User: What surface does this 70-residue minibinder cover on its target, a DUF3168 domain-containing protein from Sphingomonadaceae?

Target: MSARDVLMAAVVARVRALPRLQGVTVFDAPPVRAGLPYVLVEEPVLAATGAQGWRGVEGRLTVTLADAGERPVRLRGLVDAVERGLATMPAAIGDGWRLGRMRLVRSRLVGSGGGDRWTGSAEFQLTMWRQDGETER

Starting binder: MLSREERVRRRREELLREGREKAERKIREGRDPEEVRRAFDFYERVMLTMDDIDGMEEFHRSFMDFMNRS

Structure prediction before any mutation:
Amino acid sequence: MSARDVLMAAVVARVRALPRLQGVTVFDAPPVRAGLPYVLVEEPVLAATGAQGWRGVEGRLTVTLADAGERPVRLRGLVDAVERGLATMPAAIGDGWRLGRMRLVRSRLVGSGGGDRWTGSAEFQLTMWRQDGETER
Amino acid sequence: MLSREERVRRRREELLREGREKAERKIREGRDPEEVRRAFDFYERVMLTMDDIDGMEEFHRSFMDFMNRS
């Protein structure tokens, strides 16, 4: 699997497993129509680094959340859960890749649609590296 | 007693020093300097961002293992 595929699968699985997110739909591609609340794991921006035989990846990942209501009380709770959940993500993310750091670098919460719709976003800086020769589960 | 932050900082400095010495030795032993420099640059960048000792130890071990393979 590519580093991108491994990262996306691990992040989606992590978010879906968060207790606060039970019953919340998690997308890995922009939905055509979606019930609220929902979470979208956006495509990461990644750059390869490291050396031959000891590979690394650095990049940015954004998670967007949407909800409705007069006040964004529920959405604030969901954003907080995602932020903590990804910041404490286990390092083993599959196919021999290790997550070096998942660090929150930006968090936003804004209203729209006449004040009854809300969007949150959390952007993370990440690094990941692959342990060559360690492909066992 | 040192604070958690100070313990992390001290351990990072120790690990980085060990990694740099290893890289320099491998260059002296004839390993490709450009390969070693790229590996150490990545190692250093990531180590400077980490804030947990167990993770730093694991990453350090991976770097040292890579240095030992050639």
């Amino acid at each position: 699997m590519s580093a991108r595929d491994v990262l996306m699968a691990a992040v989606v699985a992590r978010v879906r497993a968060l207790p606060r997110l039970q019953g919340v739909t998690v997308f890995d591609a922009p939905p055509v129509r979606a019930g609220l609340p929902y979470v979208l794991v956006e495509e990461p921006v990644l750059a390869a680094t490291g050396a031959q035989g000891w590979r690394g990846v650095e990049g940015r990942l954004t998670v967007t959340l949407a909800d409705a209501g007069e006040r964004p009380v529920r959405l604030r709770g969901l954003v907080d859960a995602v932020e903590r959940g990804l910041a404490t993500m286990p390092a083993a993310i599959g196919d021999g890749w290790r997550l070096g750091r998942m660090r929150l670098v930006r968090s936003r919460l804004v209203g729209s649609g006449g004040g009854d719709r809300w969007t949150g976003s959390a952007e993370f800086q990440l690094t990941m590296w692959r342990q060559d020769g360690e492909t066992e589960r | 007693m040192l604070s958690r932050e100070e313990r992390v900082r001290r351990r990072r400095e120790e690990l980085l020093r060990e990694g740099r010495e290893k890289a320099e030795r491998k260059i002296r032993e004839g390993r490709d300097p450009e390969e070693v420099r790229r590996a150490f640059d990545f190692y250093e960048r990531v180590m400077l961002t980490m804030d947990d000792i167990d993770g730093m130890e694991e990453f350090h071990r991976s770097f040292m293992d890579f240095m030992n393979r050639s």

Model: Its second and third helices cover a patch of strands and loops featuring the target's Trp54 and Trp129, along with charged Glu58, Arg98 and Arg101. Every structure and binding outcome here comes from prediction, and none from measurement.

User: Call the best design so far the reference, beginning with this one. Binder Phe63, in the third helix, rests against target Trp54. What happens to binding with Phe63 to Ile?

Model: Predicted binding gets far weaker. Ile still touches target Trp54, but binder Ala39 and Tyr43 no longer do, suggesting that its branched shape disturbs the surrounding packing.

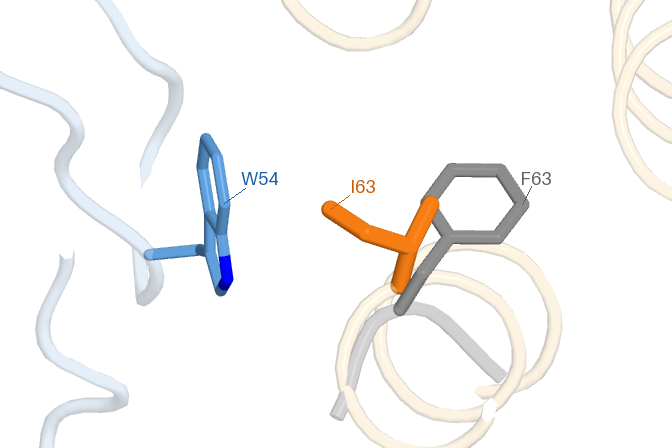
Phe63 to Ile beside target Trp54, with the old side chain gray, the new one orange and target residues blue. Each close-up shows one of several predicted models, with close polar atoms joined by dashes; a bond that most other predictions lack is treated as absent in the text.

User: Binder Phe42 contacts target Thr49, Gly50, Trp54, Gly56 and Trp129. Binder Met50 grazes target Gly100 and Arg101, and binder Glu58 pairs with target Arg98 and touches Trp129. Is binding diminished with Phe42 to His, Met50 to Ser and Glu58 to Phe?

Model: Yes, greatly, in the prediction. No reliable bound arrangement emerges. Losing a central hydrophobic ring and a salt bridge could explain that, but no single substitution can be blamed.

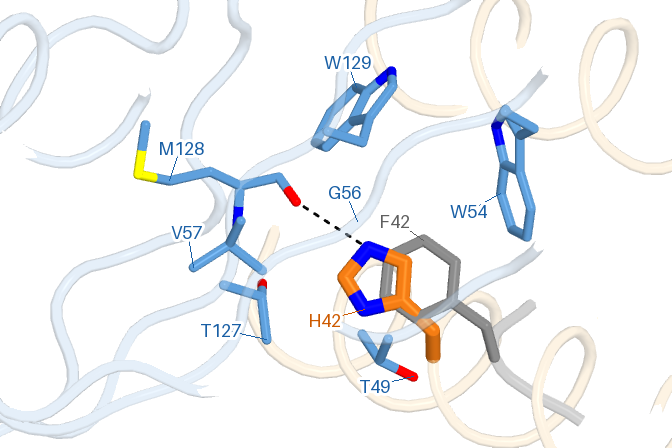
Phe42 to His among target residues including Thr49, Trp54 and Trp129.

User: Binder Phe59, in the third helix, touches both target tryptophans. How would you characterise the impact of Phe59 to Leu on the bound state?

Model: The modelled bound state is stabilised, making this candidate the reference. Leu keeps both contacts, while binder Phe42 gains target Glu58 and binder Ala39 leaves target Trp54. A smaller hydrophobic side chain may fit more comfortably.

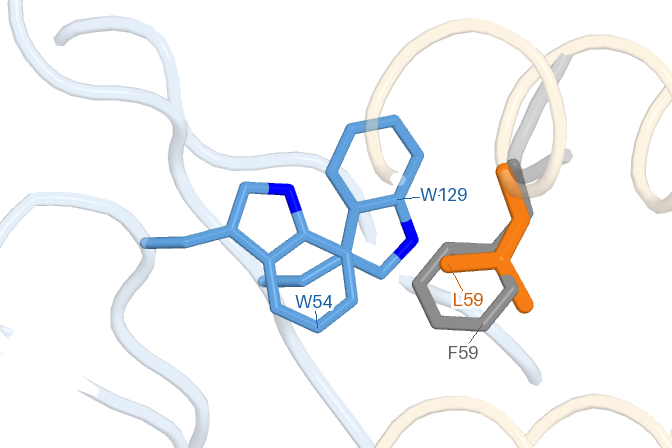
Phe59 to Leu with target Trp54 and Trp129.

User: Binder Glu35, in the second helix, only brushes target Ala51 and Gln52. Does Glu35 to Asn sacrifice binding strength?

Model: No, predicted strength improves, and Asn is kept. It lies against target Gln52 and hydrogen-bonds to its backbone, probably securing that loop. Binder Arg38 also reaches target Ala51, and binder Arg69 forms a salt bridge with target Asp132.

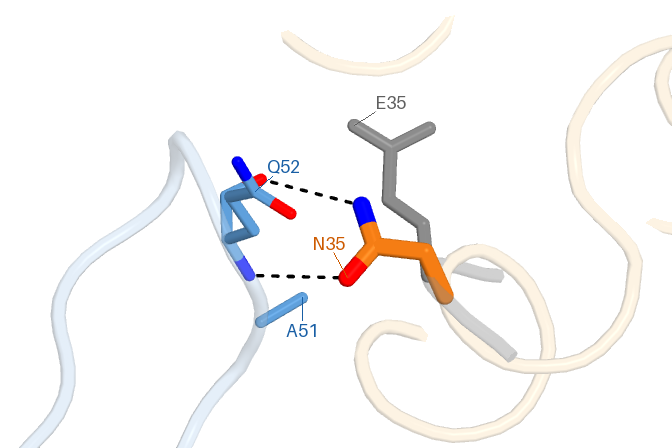
Glu35 to Asn beside target Ala51 and Gln52.

User: Binder Ser62, in the third helix, touches and hydrogen-bonds to target Trp54. Does Ser62 to Leu favour binding or disfavour it?

Model: It strongly disfavours predicted binding. Leu gives up Trp54 for packing and a backbone hydrogen bond with target Gln131. It is probably too bulky for the space beside the tryptophan.

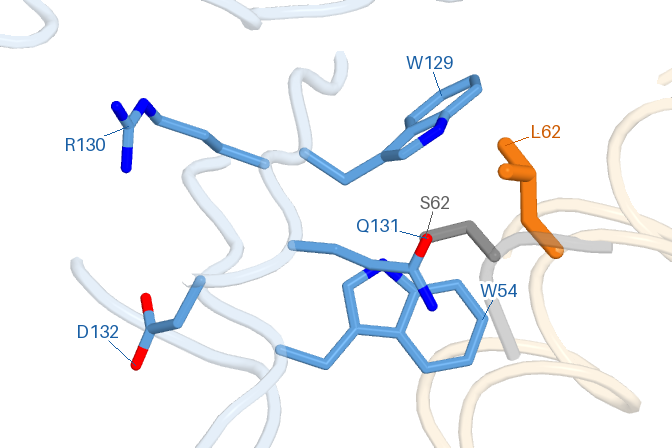
Ser62 to Leu with target residues including Trp54, Trp129 and Gln131.

User: Binder Arg12, in the first helix, makes no lasting target contact. What happens if we go with Arg12 to Ala?

Model: Predicted binding improves, and this becomes the reference. Ala makes no lasting contact either, and the recently gained contacts of binder Arg38 and Arg69 disappear, so the interface does not explain the gain. Alanine's preference for helices might contribute.

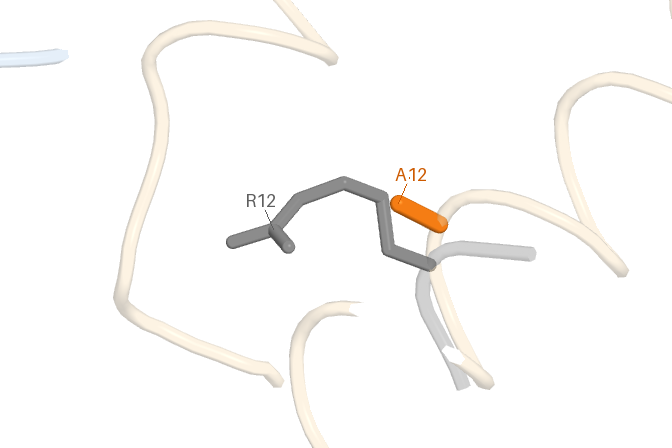
Arg12 to Ala, with no target residue near enough to draw.

User: Binder Arg31 sits in a loop, off the interface. Is binding diminished in the Arg31 to Leu candidate?

Model: No, it is computed to be about the same, so the reference stands. Leu also stays off the target. Elsewhere, binder Arg38 touches target Ala51, and binder Asp65 nears the like-charged target Glu134.

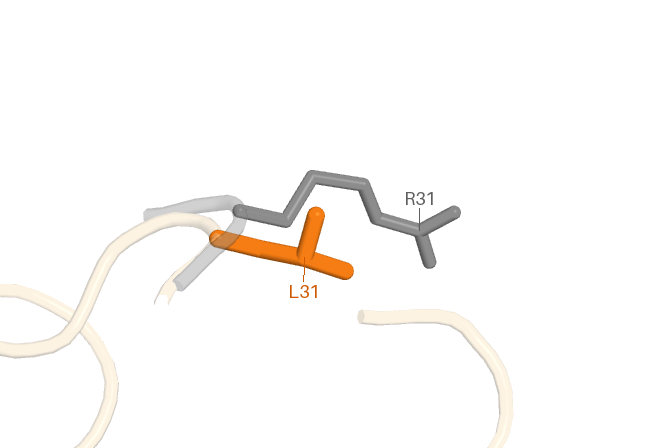
Arg31 to Leu, with no target residue in range.

User: Binder Asp65, in the third helix, has no consistent target partner. How does Asp65 to Pro affect the bound state?

Model: The predicted bound state is greatly destabilised, although the contacts are unchanged. Proline lacks the backbone hydrogen that a helix needs for its hydrogen bonds, so it probably disrupts the support for binder Phe63 and Phe66.

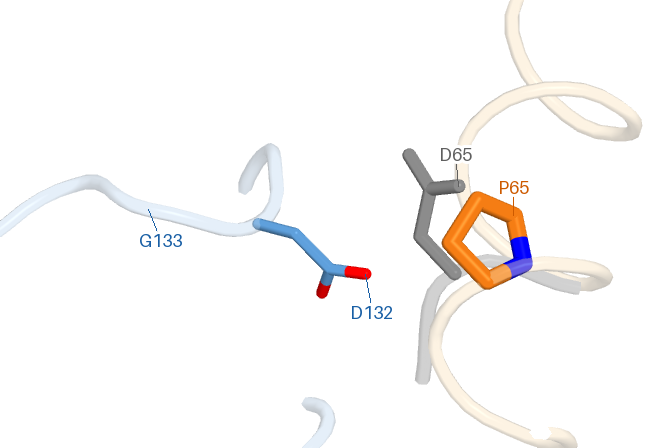
Asp65 to Pro near target Asp132 and Gly133.

User: Binder Asp52, in a loop, has no regular target contact. Does Asp52 to Ser sacrifice strength?

Model: No, predicted strength is roughly preserved, and the reference stays. Ser finds no partner either, which may explain the tolerance, though binder Arg38 picks up target Ala51.

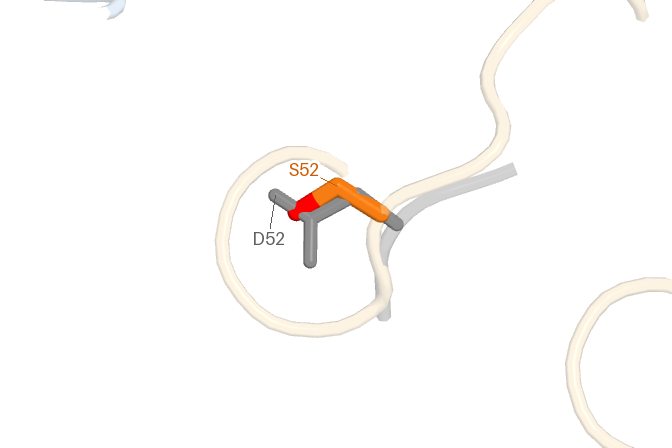
Asp52 to Ser, with no target residue close enough to show.

User: Binder Asn35 holds the backbone of target Gln52. Does Asn35 to Gln favour binding or disfavour it?

Model: It disfavours it in the prediction. Gln loses the hydrogen bond and merely skims target Ala51 and Gln52. The amide is the same, but an extra carbon probably puts it out of position.

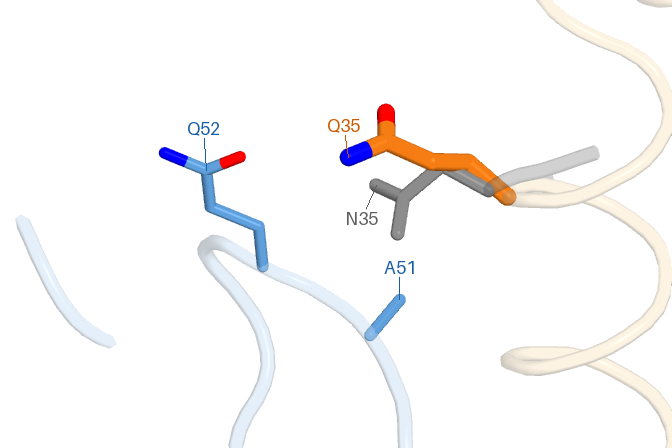
Asn35 to Gln beside target Ala51 and Gln52.

User: At that same contact with target Gln52, what happens with Asn35 to Ser?

Model: Binding is expected to weaken. Ser only grazes target Ala51, and its hydroxyl probably falls short of the backbone that Asn reaches.

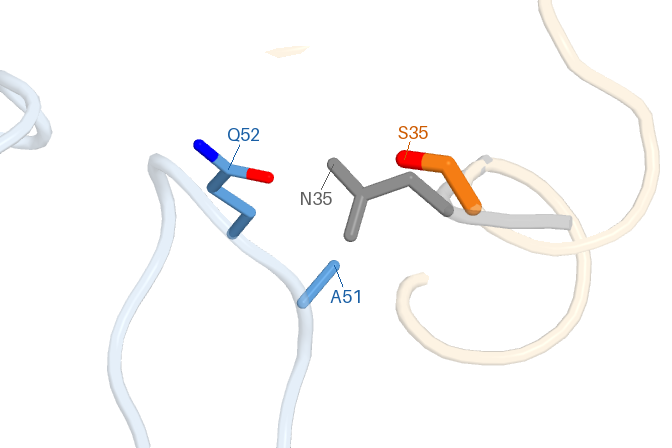
Asn35 to Ser beside target Ala51 and Gln52.

User: Back to binder Ser62, hydrogen-bonded to target Trp54. Is binding diminished with Ser62 to Ala?

Model: No, predicted binding is about equal, and the reference keeps Ser. Ala touches Trp54 without the hydrogen bond. Taken with the Leu result, this suggests that small size matters more than that bond.

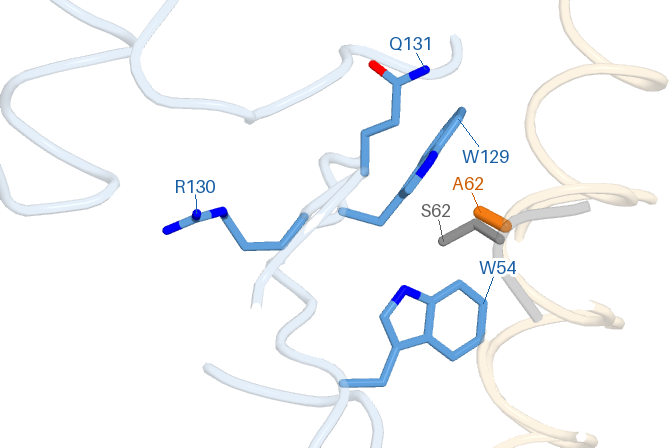
Ser62 to Ala with target Trp54, Trp129, Arg130 and Gln131.

User: Binder Asp51, in a loop, forms a salt bridge with target Arg101. How would you characterise the impact of Asp51 to Glu?

Model: The modelled bound state is about as stable, so Asp stays. Glu keeps the bridge and also leans against Arg101. Either length seems able to deliver the negative charge.

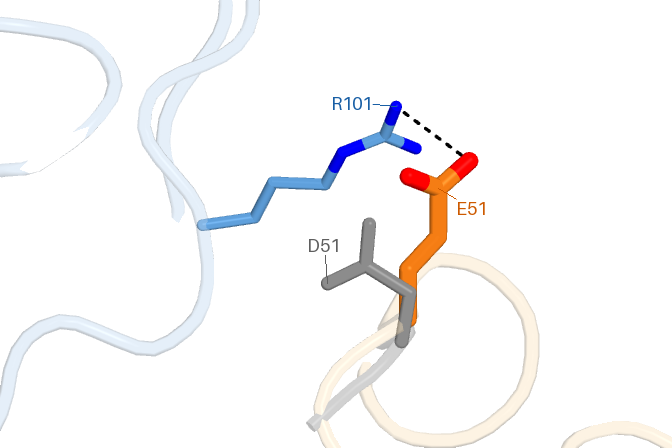
Asp51 to Glu with target Arg101.

User: Binder Phe63 still lies against target Trp54. Does Phe63 to Leu sacrifice strength?

Model: Yes, predicted strength falls, although Leu still touches Trp54. Since Ile also loses ground, a broad aromatic ring probably suits this spot better than an aliphatic side chain.

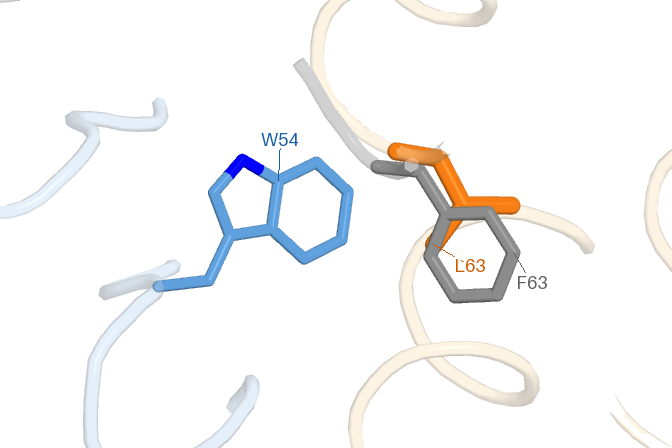
Phe63 to Leu beside target Trp54.

User: Does Asn35 to Glu, replacing the binder's partner for target Gln52 with the original residue, favour binding or disfavour it?

Model: It heavily disfavours computed binding. Glu scarcely reaches target Ala51, and the hydrogen bond is gone. It is longer than Asn and its carboxylate cannot donate a hydrogen bond, both of which may matter.

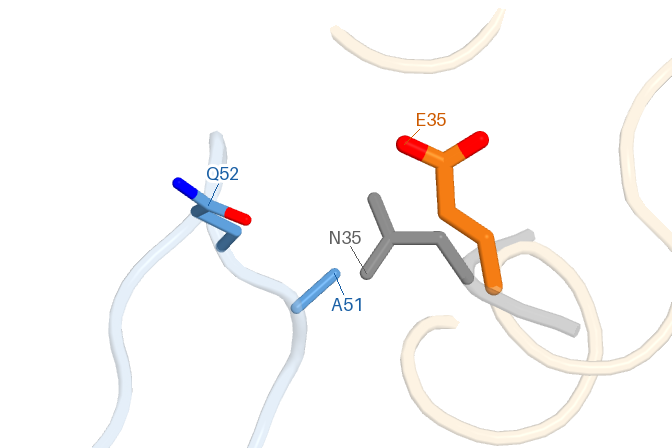
Asn35 to Glu beside target Ala51 and Gln52.

User: Binder Phe42 spans the target's tryptophans and neighbouring residues, binder Met50 now touches target Gly100 and Trp129, and binder Glu58 pairs with target Arg98. What happens with Phe42 to Lys, Met50 to Glu and Glu58 to Asn?

Model: Predicted binding gets far weaker, and the binder cannot be placed with confidence. Putting charges against a hydrophobic surface while removing a salt bridge is probably costly, though the effects cannot be separated.

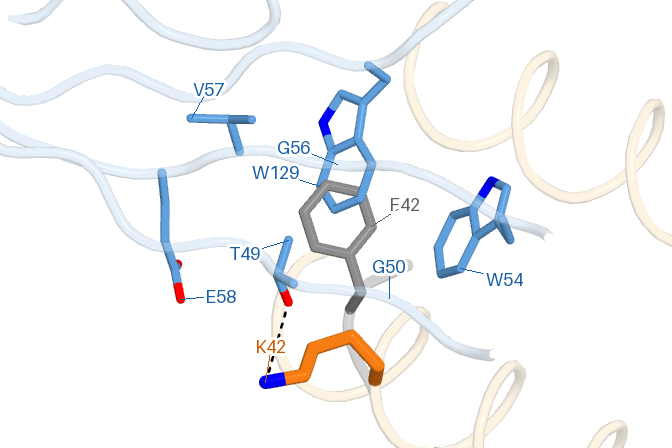
Phe42 to Lys among target residues including Trp54, Glu58 and Trp129.

User: Binder Ala39, in the second helix, touches target Trp54 in the current reference, while binder Asp52 and Met67 lack lasting contacts. Is binding diminished with Ala39 to Gly, Asp52 to Ser and Met67 to Leu?

Model: No, predicted binding is enhanced, and all three are kept. Gly only brushes target Gly50, Ala51 and Trp54, and the other two stay off the interface, so contacts offer no clear explanation. Asp52 to Ser alone changes little, which hints at the other substitutions without isolating either.

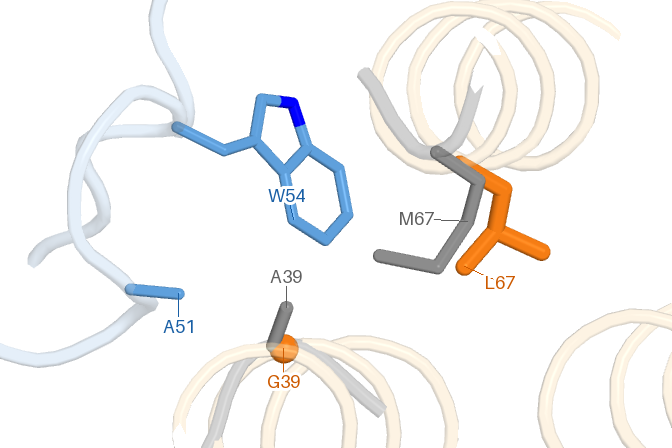
Ala39 to Gly and Met67 to Leu with target Ala51 and Trp54.

User: Binder Phe66, in the third helix, covers target Ala51 and Trp54. What is the impact of Phe66 to Tyr on the bound state?

Model: Its predicted stability is essentially unaltered, so Phe remains. Tyr contacts target Gly53 and Trp54, suggesting that either ring serves.

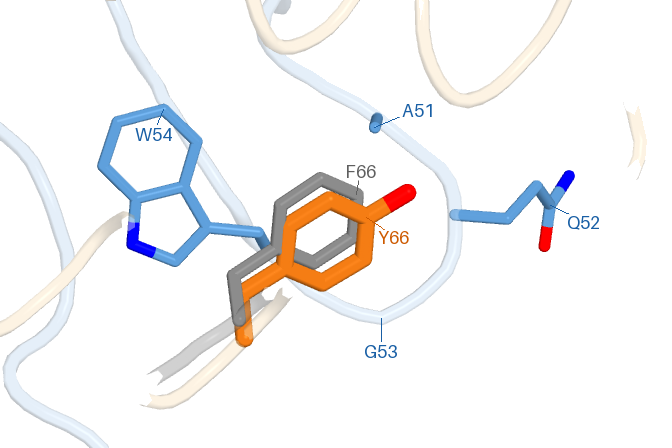
Phe66 to Tyr with target Ala51, Gln52, Gly53 and Trp54.

User: Which design is best overall?

Model: The one combining Arg12 to Ala, Glu35 to Asn, Ala39 to Gly, Asp52 to Ser, Phe59 to Leu and Met67 to Leu. It is predicted to bind far better than the start, with a confidently modelled interface.

Final binder: MLSREERVRRRAEELLREGREKAERKIREGRDPENVRRGFDFYERVMLTMDSIDGMEELHRSFMDFLNRS

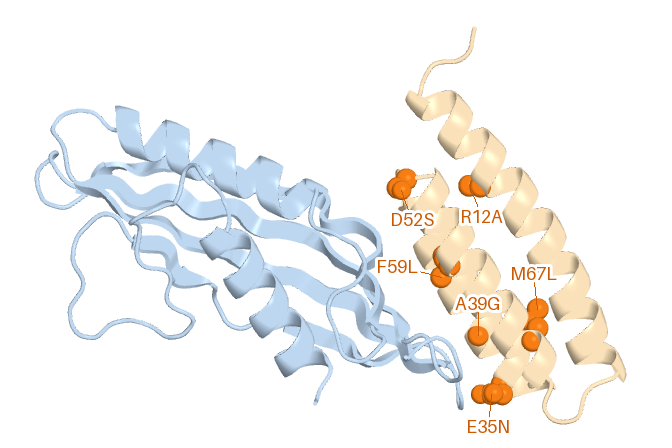
The whole final complex, with the target pale blue, the binder pale orange and side chains that differ from the start as orange spheres.

User: What does this target want from a binder?

Model: The predictions favour hydrophobic cover for its two tryptophans. Binder Phe42, Tyr43, Leu59, Phe63 and Phe66 surround target Trp54, while binder Phe42, Val46, Met50 and Leu59 meet target Trp129. Shape matters at each binder position: Leu is preferred to Phe at 59, Phe beats Leu or Ile at 63, Phe or Tyr serves at 66, and 62 should be small.

Around that core, the predictions favour Asn at binder position 35, the only residue tried there that hydrogen-bonds to the backbone of target Gln52. The best design also retains salt bridges from binder Arg45, Asp51 and Glu58 to target Glu58, Arg101 and Arg98 respectively, though their individual worth is not isolated.

The predictions argue against bulk at binder position 62, proline within the third helix, and replacing binder Phe42 and Met50 with polar residues while also removing the bridge to target Arg98.